User: A phenylalanine in a loop near the C-terminus marks this site on glycerol dehydratase from Geosporobacter. How does the starting nanobody meet it?

Target: MAINAKITKPHINVFYHKGSIIAESFNHVIWGIEEEGIPYVIEGKQEETALELACLGAESSNLGVGIGIGKDGLLILHYNKLQKDHPLFRIKLKDSAETLRKIGANAARLVKGIPFKAI

Nanobody: QVQLVESGGGLVQAGGSLRLSCAASGSISSIIIMGWYRQAPGKQRELVATITSAGYIYYADSVKGRFTISRDNAKNTVYLQMNSLKPEDTAVYYCRHEILQSGGPKPYWGQGTQVTVSS

Backbone model:
């Protein structure tokens, strides 16, 4: 299966804890990224915390942007130019669909350099 | 307290050039996005150009190829070099930065500097 062969563009990484997070639970985040038109990769990972996942995602992203969704449902948007202990945005996966969508949009808006949507 | 101060505006003939500066002062943490907006009389404020801390640059279509955004991190200063100016560039130009605070990124605005392009 050549799933990864289609993802050669610079992209935002959305990493989640595979053991406890179902990818559909953050669909609104993905739709927020899509509406802003920036490529993304979704990958389940072994790491458990949102911070670790977001940092890993940002560090491995050519765009420097990672979203991490941890075992406990914390969601962090991180930018690799920031210190790891001061993430750009922090929300919970069970927050409203609108909030989830805005976070996805803001990940893409960071790449585009345009104003963030208010959370 | 963060203060943004624009300078470099003025009156110039069509085809001419101006260089705007925006100096940031006060308690500056991390500037995520630096940018320029403009507002012509009777119109909505519009995005002109931005540069992120990672160096990603955005230009509005109306200014591409004529305007150049740059920064001097040592001086906490962002510049807008405006070449080949047209009467439709006449506006108040505002500096706007997204600066990281404890609750997430917050926008800060300068007071504006008038640019008038005569035909």
């Amino acid at each position: 299966m050549a799933i990864n062969a289609k993802i050669t563009k610079p992209h935002i990484n959305v990493f989640y804890h595979k053991g406890s997070i179902i990818a559909e639970s953050f669909n609104h985040v993905i739709w927020g990224i899509e509406e802003e038109g920036i490529p993304y990769v979704i990958e389940g990972k072994q790491e458990e915390t949102a911070l670790e996942l977001a940092c890993l995602g940002a560090e491995s992203s050519n765009l420097g942007v990672g979203i991490g969704i941890g075992k406990d449902g914390l969601l962090i948007l991180h930018y690799n130019k920031l210190q790891k202990d001061h993430p750009l945005f922090r929300i919970k996966l069970k927050d409203s669909a609108e909030t989830l969508r805005k976070i996805g949009a803001n990940a893409a808006r960071l790449v585009k350099g345009i104003p963030f949507k208010a959370i | 307290q963060v203060q943004l101060v624009e300078s470099g505006g003025g009156l110039v003939q069509a085809g001419g050039s101006l260089r705007l500066s925006c100096a940031a002062s006060g308690s500056i943490s991390s500037i995520i996005i630096m940018g320029w907006y403009r507002q012509a009389p009777g119109k909505q404020r519009e995005l002109v150009a931005t540069i992120t801390s990672a160096g990603y640059i955005y230009y509005a279509d109306s200014v591409k190829g004529r305007f150049t955004i740059s920064r001097d991190n040592a001086k906490n200063t962002v510049y807008l070099q405006m070449n080949s100016l047209k009467p439709e560039d006449t506006a108040v130009y505002y500096c706007r930065h997204e600066i990281l605070q404890s609750g997430g990124p917050k926008p800060y605005w300068g007071q504006g500097t008038q640019v008038t392009v005569s035909s």

Model: That residue, Phe116, touches the binder's Ile32 and Ile33 in CDR1 and Glu98 and Pro105 in CDR3, numbering sequentially along each chain. CDR2 hydrogen-bonds to the target's Asn62, Tyr79 and Gly113. All structures and binding changes here are computed by a model, not measured.

User: What does A54D do in CDR2?

Model: Predicted affinity falls sharply. Ala54 lies against the target's Tyr79 and Lys81, its backbone hydrogen-bonding to Tyr79. The mutant cannot be placed reliably, perhaps because a carboxylate is costly to bury, even near a lysine.

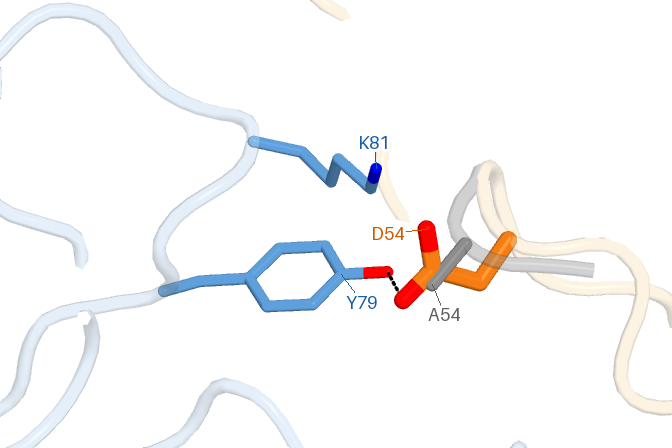
A54D beside Tyr79 and Lys81, with the old side chain gray, the new one orange and target residues blue. Here and below, any dashes link polar atoms that lie close in one sampled model; the text follows the consensus of the predictions, so the two can differ.

User: And S53W/P105I?

Model: The pair ranks far worse. Ser53 in CDR2 hydrogen-bonds to target Tyr79, while Pro105 rests on target Leu88, Phe89 and Phe116. Enlarging both leaves no trustworthy complex, and neither mutation can be blamed alone.

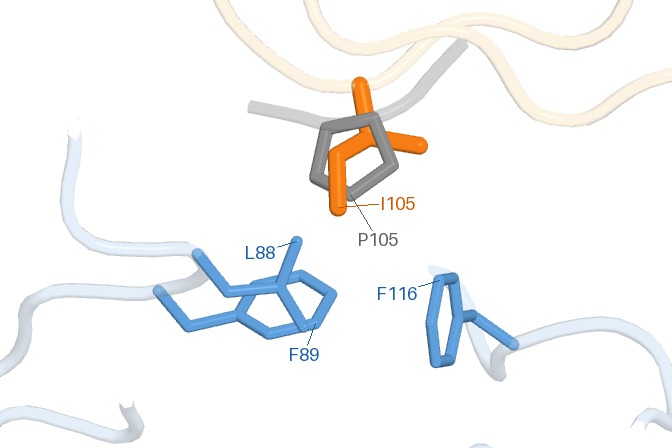
P105I with target Leu88, Phe89 and Phe116.

User: What about L100E in CDR3?

Model: It is much less likely to bind, by the model. Leu100 covers the target's Leu82, His86 and Leu88; with glutamate, the binding geometry becomes uncertain. This largely nonpolar patch probably disfavors a charge.

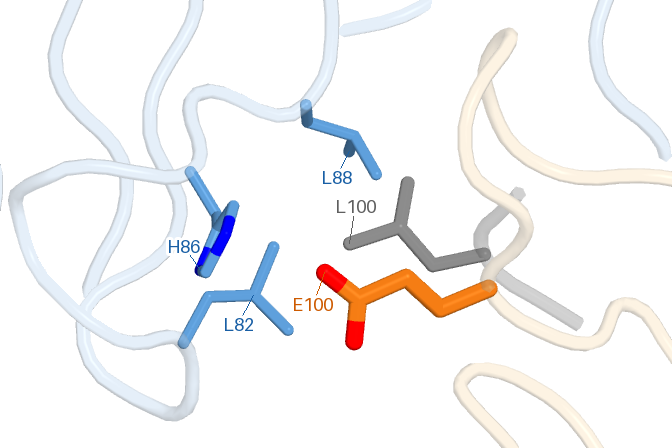
L100E with target Leu82, His86 and Leu88.

User: How does I32F/T50M fare?

Model: It ranks far lower. Ile32 nestles among the target's Tyr79, Leu82, Leu88 and Phe116, and Thr50 in CDR2 hydrogen-bonds to the backbone of target Gly113. No dependable arrangement emerges; crowding or the missing hydroxyl could be responsible.

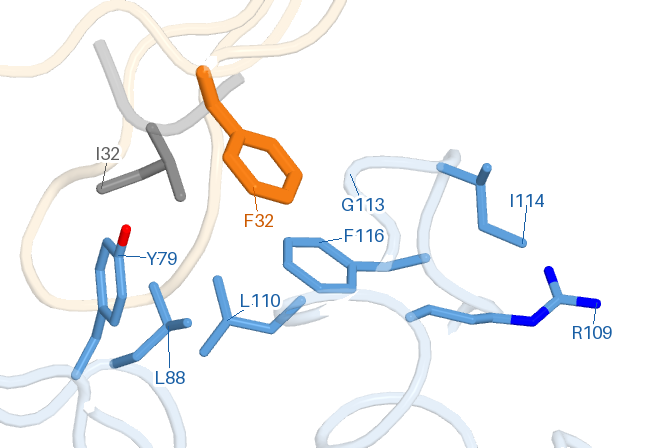
I32F amid target residues including Tyr79, Leu88 and Phe116.

User: What happens with T50P?

Model: Predicted affinity falls. Proline still touches target Gly113 but loses the hydrogen bond, suggesting that contact alone cannot replace threonine's hydroxyl.

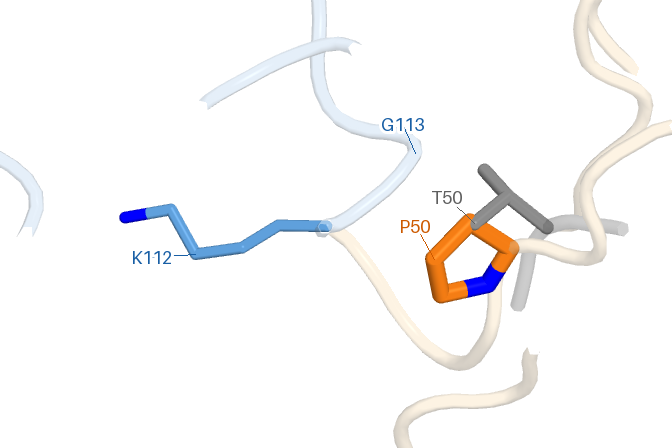
T50P with target Lys112 and Gly113.

User: And I32M by itself?

Model: This mutant ranks much worse, and its placement is unresolved. Methionine is also hydrophobic, so isoleucine's compact, branched shape may be what suits the surface around target Tyr79.

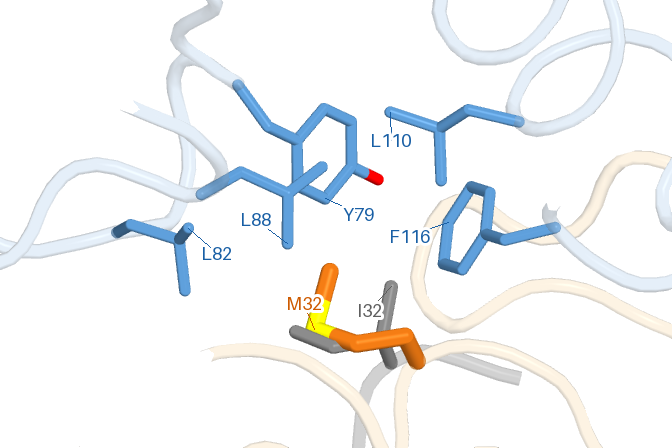
I32M near target Tyr79, Leu82, Leu88 and Phe116.

User: What does T50I/T52K do?

Model: It is expected to reduce affinity greatly. Thr52 in CDR2 only grazes the target's Tyr79, Leu110 and Gly113. Lysine adds length and charge there while isoleucine removes Thr50's hydroxyl, and either could explain why the model finds no convincing complex.

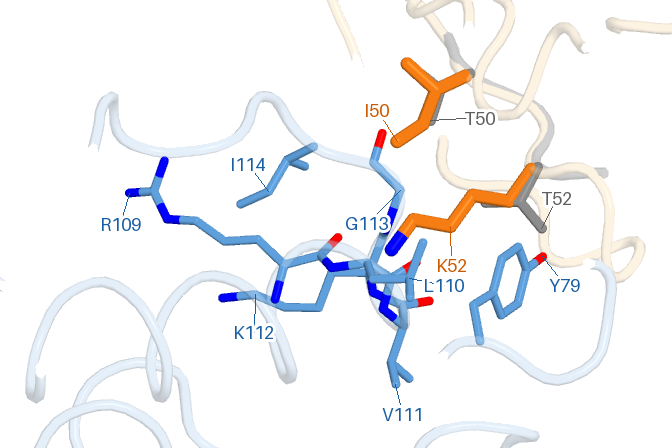
T50I/T52K overlaid on the earlier pose, near target Tyr79, Leu110 and Gly113.

User: How about I33L in CDR1?

Model: It ranks lower. Leucine keeps target Gly113 but trades Phe116 for Ile114, and the binder's Tyr56 picks up target Val111. The new contacts apparently do not repay leaving the aromatic ring.

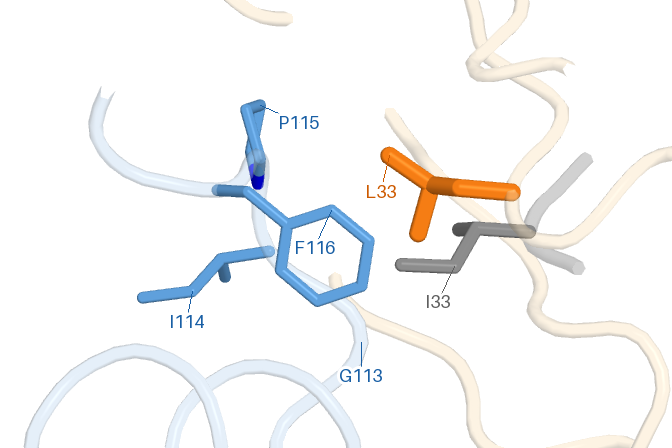
I33L with target Gly113, Ile114, Pro115 and Phe116.

User: And L100Y?

Model: Predicted affinity rises, and this mutant replaces the starting design as the incumbent. Tyr100 keeps the target's Leu82, His86 and Leu88, reaches Pro87 and hydrogen-bonds to its backbone. A ring tipped with a hydroxyl seems to suit a nonpolar patch with a polar edge, although binder Ile32 loses target Leu88 and binder Ala54 stops packing against Tyr79.

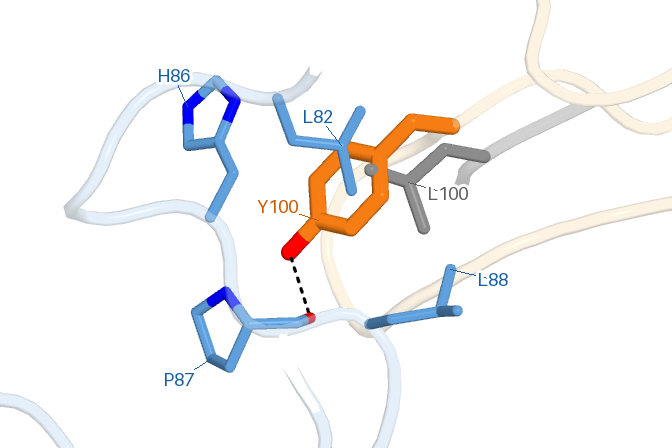
L100Y with target Leu82, His86, Pro87 and Leu88.

User: What does E98K do on that background?

Model: It ranks far below the incumbent. Glu98 lies against target Phe116, whereas the lysine mutant has no reliable placement. That contact alone does not explain the cost of reversing the charge.

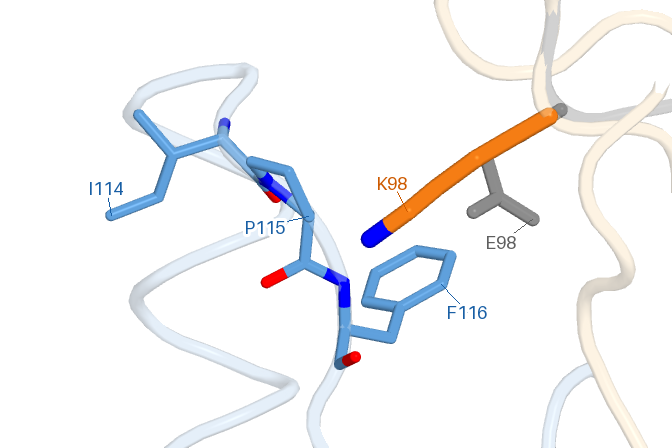
E98K overlaid on the earlier pose, with target Ile114, Pro115 and Phe116.

User: What about T50Y?

Model: By the model, binding is much less likely, with no clear docking geometry. Tyrosine has a hydroxyl, but probably holds it too far out to reproduce threonine's bond to target Gly113.

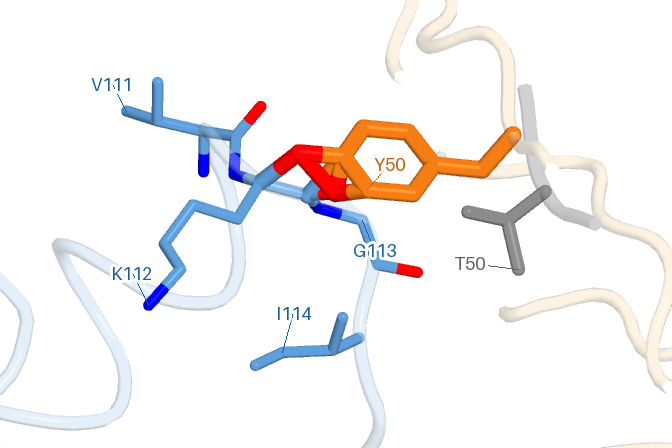
T50Y with target Val111, Lys112, Gly113 and Ile114.

User: And Y56V in CDR2?

Model: It ranks higher and becomes the incumbent. Tyr56 leans on target Leu63, while valine merely brushes target Val111, Lys112 and Gly113. The gain may come from resettling: binder Ile32, Leu47 and Thr52 pick up target Phe116, Pro115 and Gly113 respectively, though binder Ile33 and Thr50 lose their packing against Gly113.

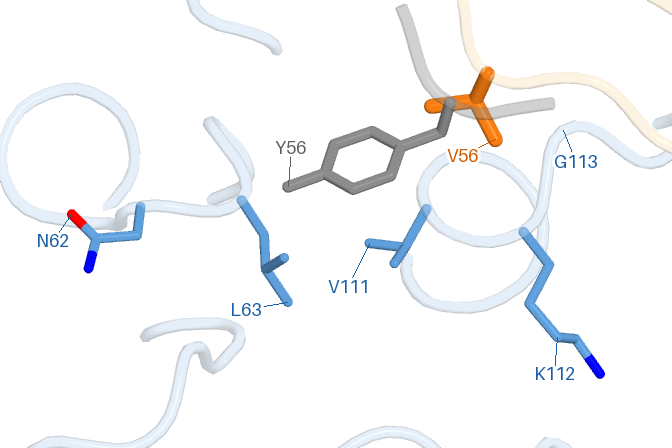
Y56V with target Asn62, Leu63 and Val111 through Gly113.

User: How does E98P fare?

Model: Predicted affinity falls steeply. Glutamate's contact with target Phe116 gives way to an uncertain complex. Proline restricts the backbone and might reshape CDR3, besides removing the carboxylate.

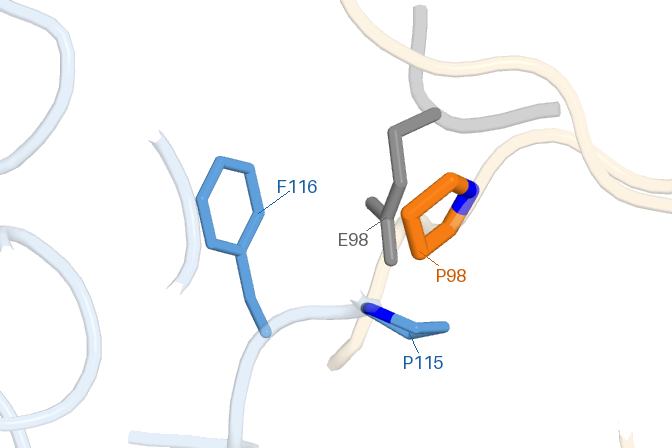
E98P overlaid on the earlier pose, with target Pro115 and Phe116.

User: What about V56Y/Y58M?

Model: This ranks better, and both mutations are carried forward. The restored Tyr56 meets target Leu63 and hydrogen-bonds to Asn62's backbone. Flexible Met58, also in CDR2, keeps Tyr58's contact with target Ile114 and adds Lys112. Binder Ile33, Ser53 and Arg96 gain packing, while the contacts gained with Val56 disappear. The result differs from the earlier L100Y incumbent only by Y58M, so methionine earns credit in that setting.

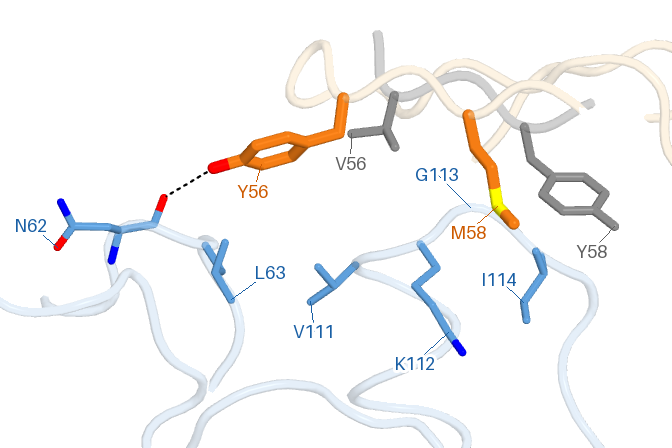
V56Y/Y58M near target Asn62, Leu63, Lys112 and Ile114.

User: And T50V?

Model: It is expected to reduce affinity. Valine, nearly threonine's shape, touches target Gly113 without the hydrogen bond, again implicating the hydroxyl. Binder Tyr56 and Met58 also slip off target Leu63 and Ile114.

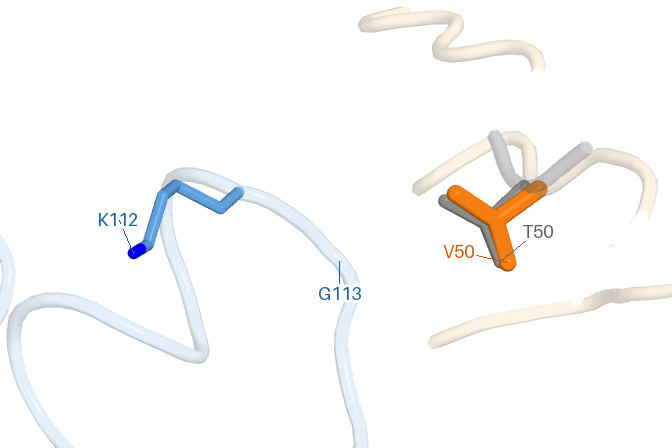
T50V with target Lys112 and Gly113.

User: What does the reversion Y100L do?

Model: It ranks far worse. Leucine retains the target's Leu82 and Leu88 but gives up His86, Pro87 and the backbone hydrogen bond. Extra packing by binder Ile32 evidently does not compensate.

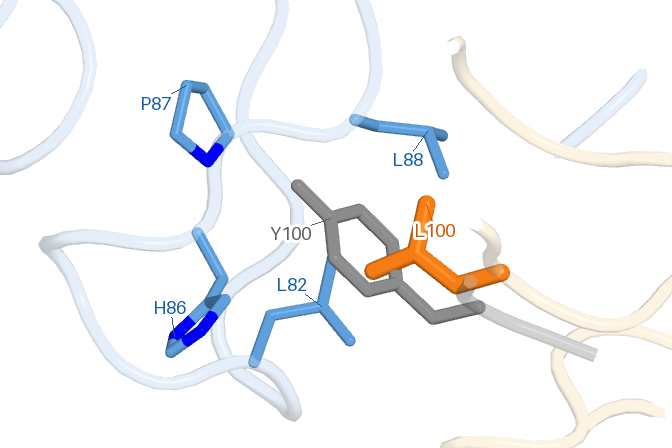
Y100L with target Leu82, His86, Pro87 and Leu88.

User: What happens with E98I?

Model: The model makes this mutant far less likely to bind. Isoleucine might seem a natural partner for target Phe116, which glutamate touches, yet the complex becomes ill-defined. Lysine, proline and isoleucine all remove the carboxylate, so that group may matter, though the contacts do not show how.

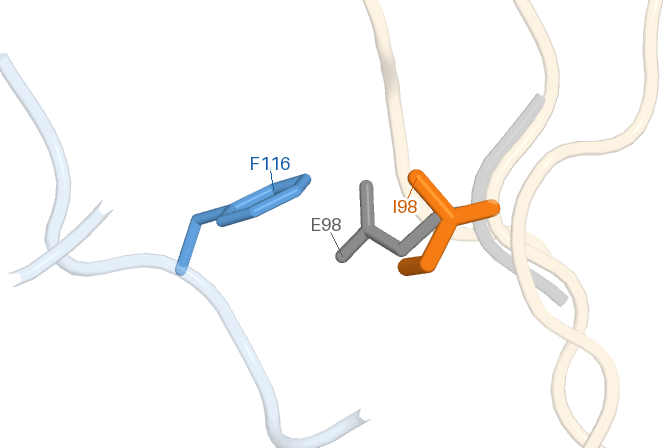
E98I overlaid on the earlier pose, with target Phe116.

User: How about A54V/Y56Q?

Model: Predicted affinity falls a long way. Val54 keeps the backbone bond to target Tyr79 and adds packing there and on Lys81, which binder Ser53 releases. Gln56 abandons target Asn62 and Leu63 and scarcely reaches Val111. Since Val56 does well without those contacts in an earlier incumbent, their loss may not be the whole explanation, and the two mutations' effects cannot be separated.

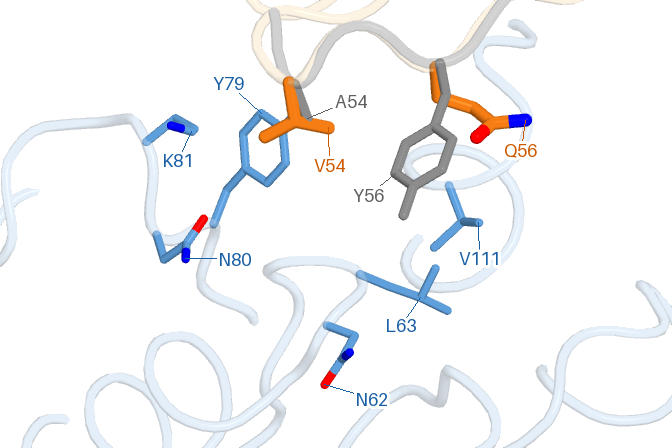
A54V/Y56Q near target Asn62, Leu63, Tyr79, Lys81 and Val111.

User: And I33Y?

Model: It ranks much lower. Tyrosine keeps isoleucine's contacts with target Gly113 and Phe116, adds Ile114 and hydrogen-bonds to that residue's backbone. However, binder Ser53 loses its bond to target Tyr79, and binder Tyr56 and Met58 leave target Leu63 and Ile114. The larger ring may gain its local contacts by displacing CDR2.

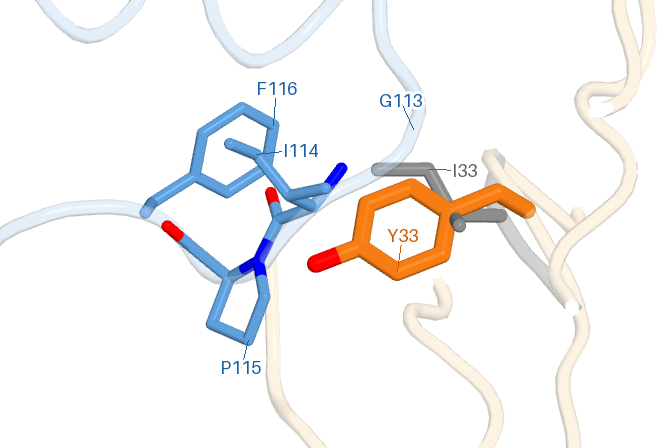
I33Y with target Gly113, Ile114, Pro115 and Phe116.

User: Which design ranks best overall?

Model: The incumbent, which differs from the start by Y58M/L100Y. It ranks far better than the starting nanobody, and its interface is predicted with confidence.

Final design: QVQLVESGGGLVQAGGSLRLSCAASGSISSIIIMGWYRQAPGKQRELVATITSAGYIMYADSVKGRFTISRDNAKNTVYLQMNSLKPEDTAVYYCRHEIYQSGGPKPYWGQGTQVTVSS

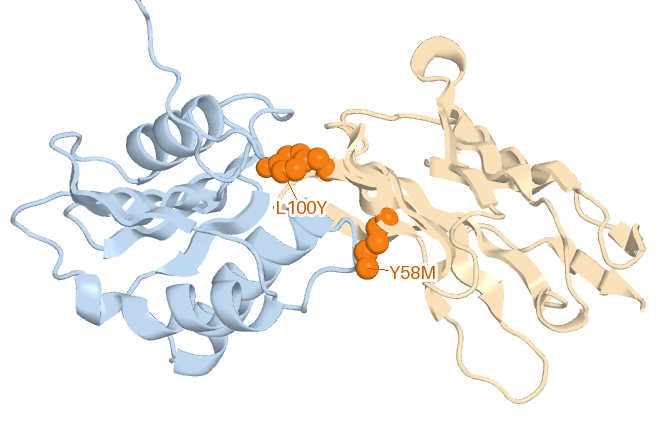
The whole final complex, with the target pale blue, the binder pale orange and the side chains of Met58 and Tyr100 as orange spheres.

User: What does this target want from a binder?

Model: The predictions favor nonpolar packing edged with hydrogen bonds to the target's loop backbones. Tyrosine at binder position 100 supplies both, covering target Leu82, His86 and Leu88 while bonding to Pro87. Position 58 favors a flexible methionine against target Lys112 and Ile114, and position 50 favors threonine, whose hydroxyl reaches target Gly113. Position 56 allows some choice: tyrosine serves beside Met58, while valine outranks it beside Tyr58.

The model also prefers the branched isoleucines at binder positions 32 and 33, against target Tyr79 and Phe116, and glutamate at 98. Binder Ser53 and Ala54 hold target Tyr79, and binder Pro105 covers target Leu88, Phe89 and Phe116, though the evidence for 53 and 105 comes only from a double mutant. The predictions argue against a carboxylate at 54 or 100, bulkier or reshaped side chains at 32 and 33, and replacing Thr50 or Glu98.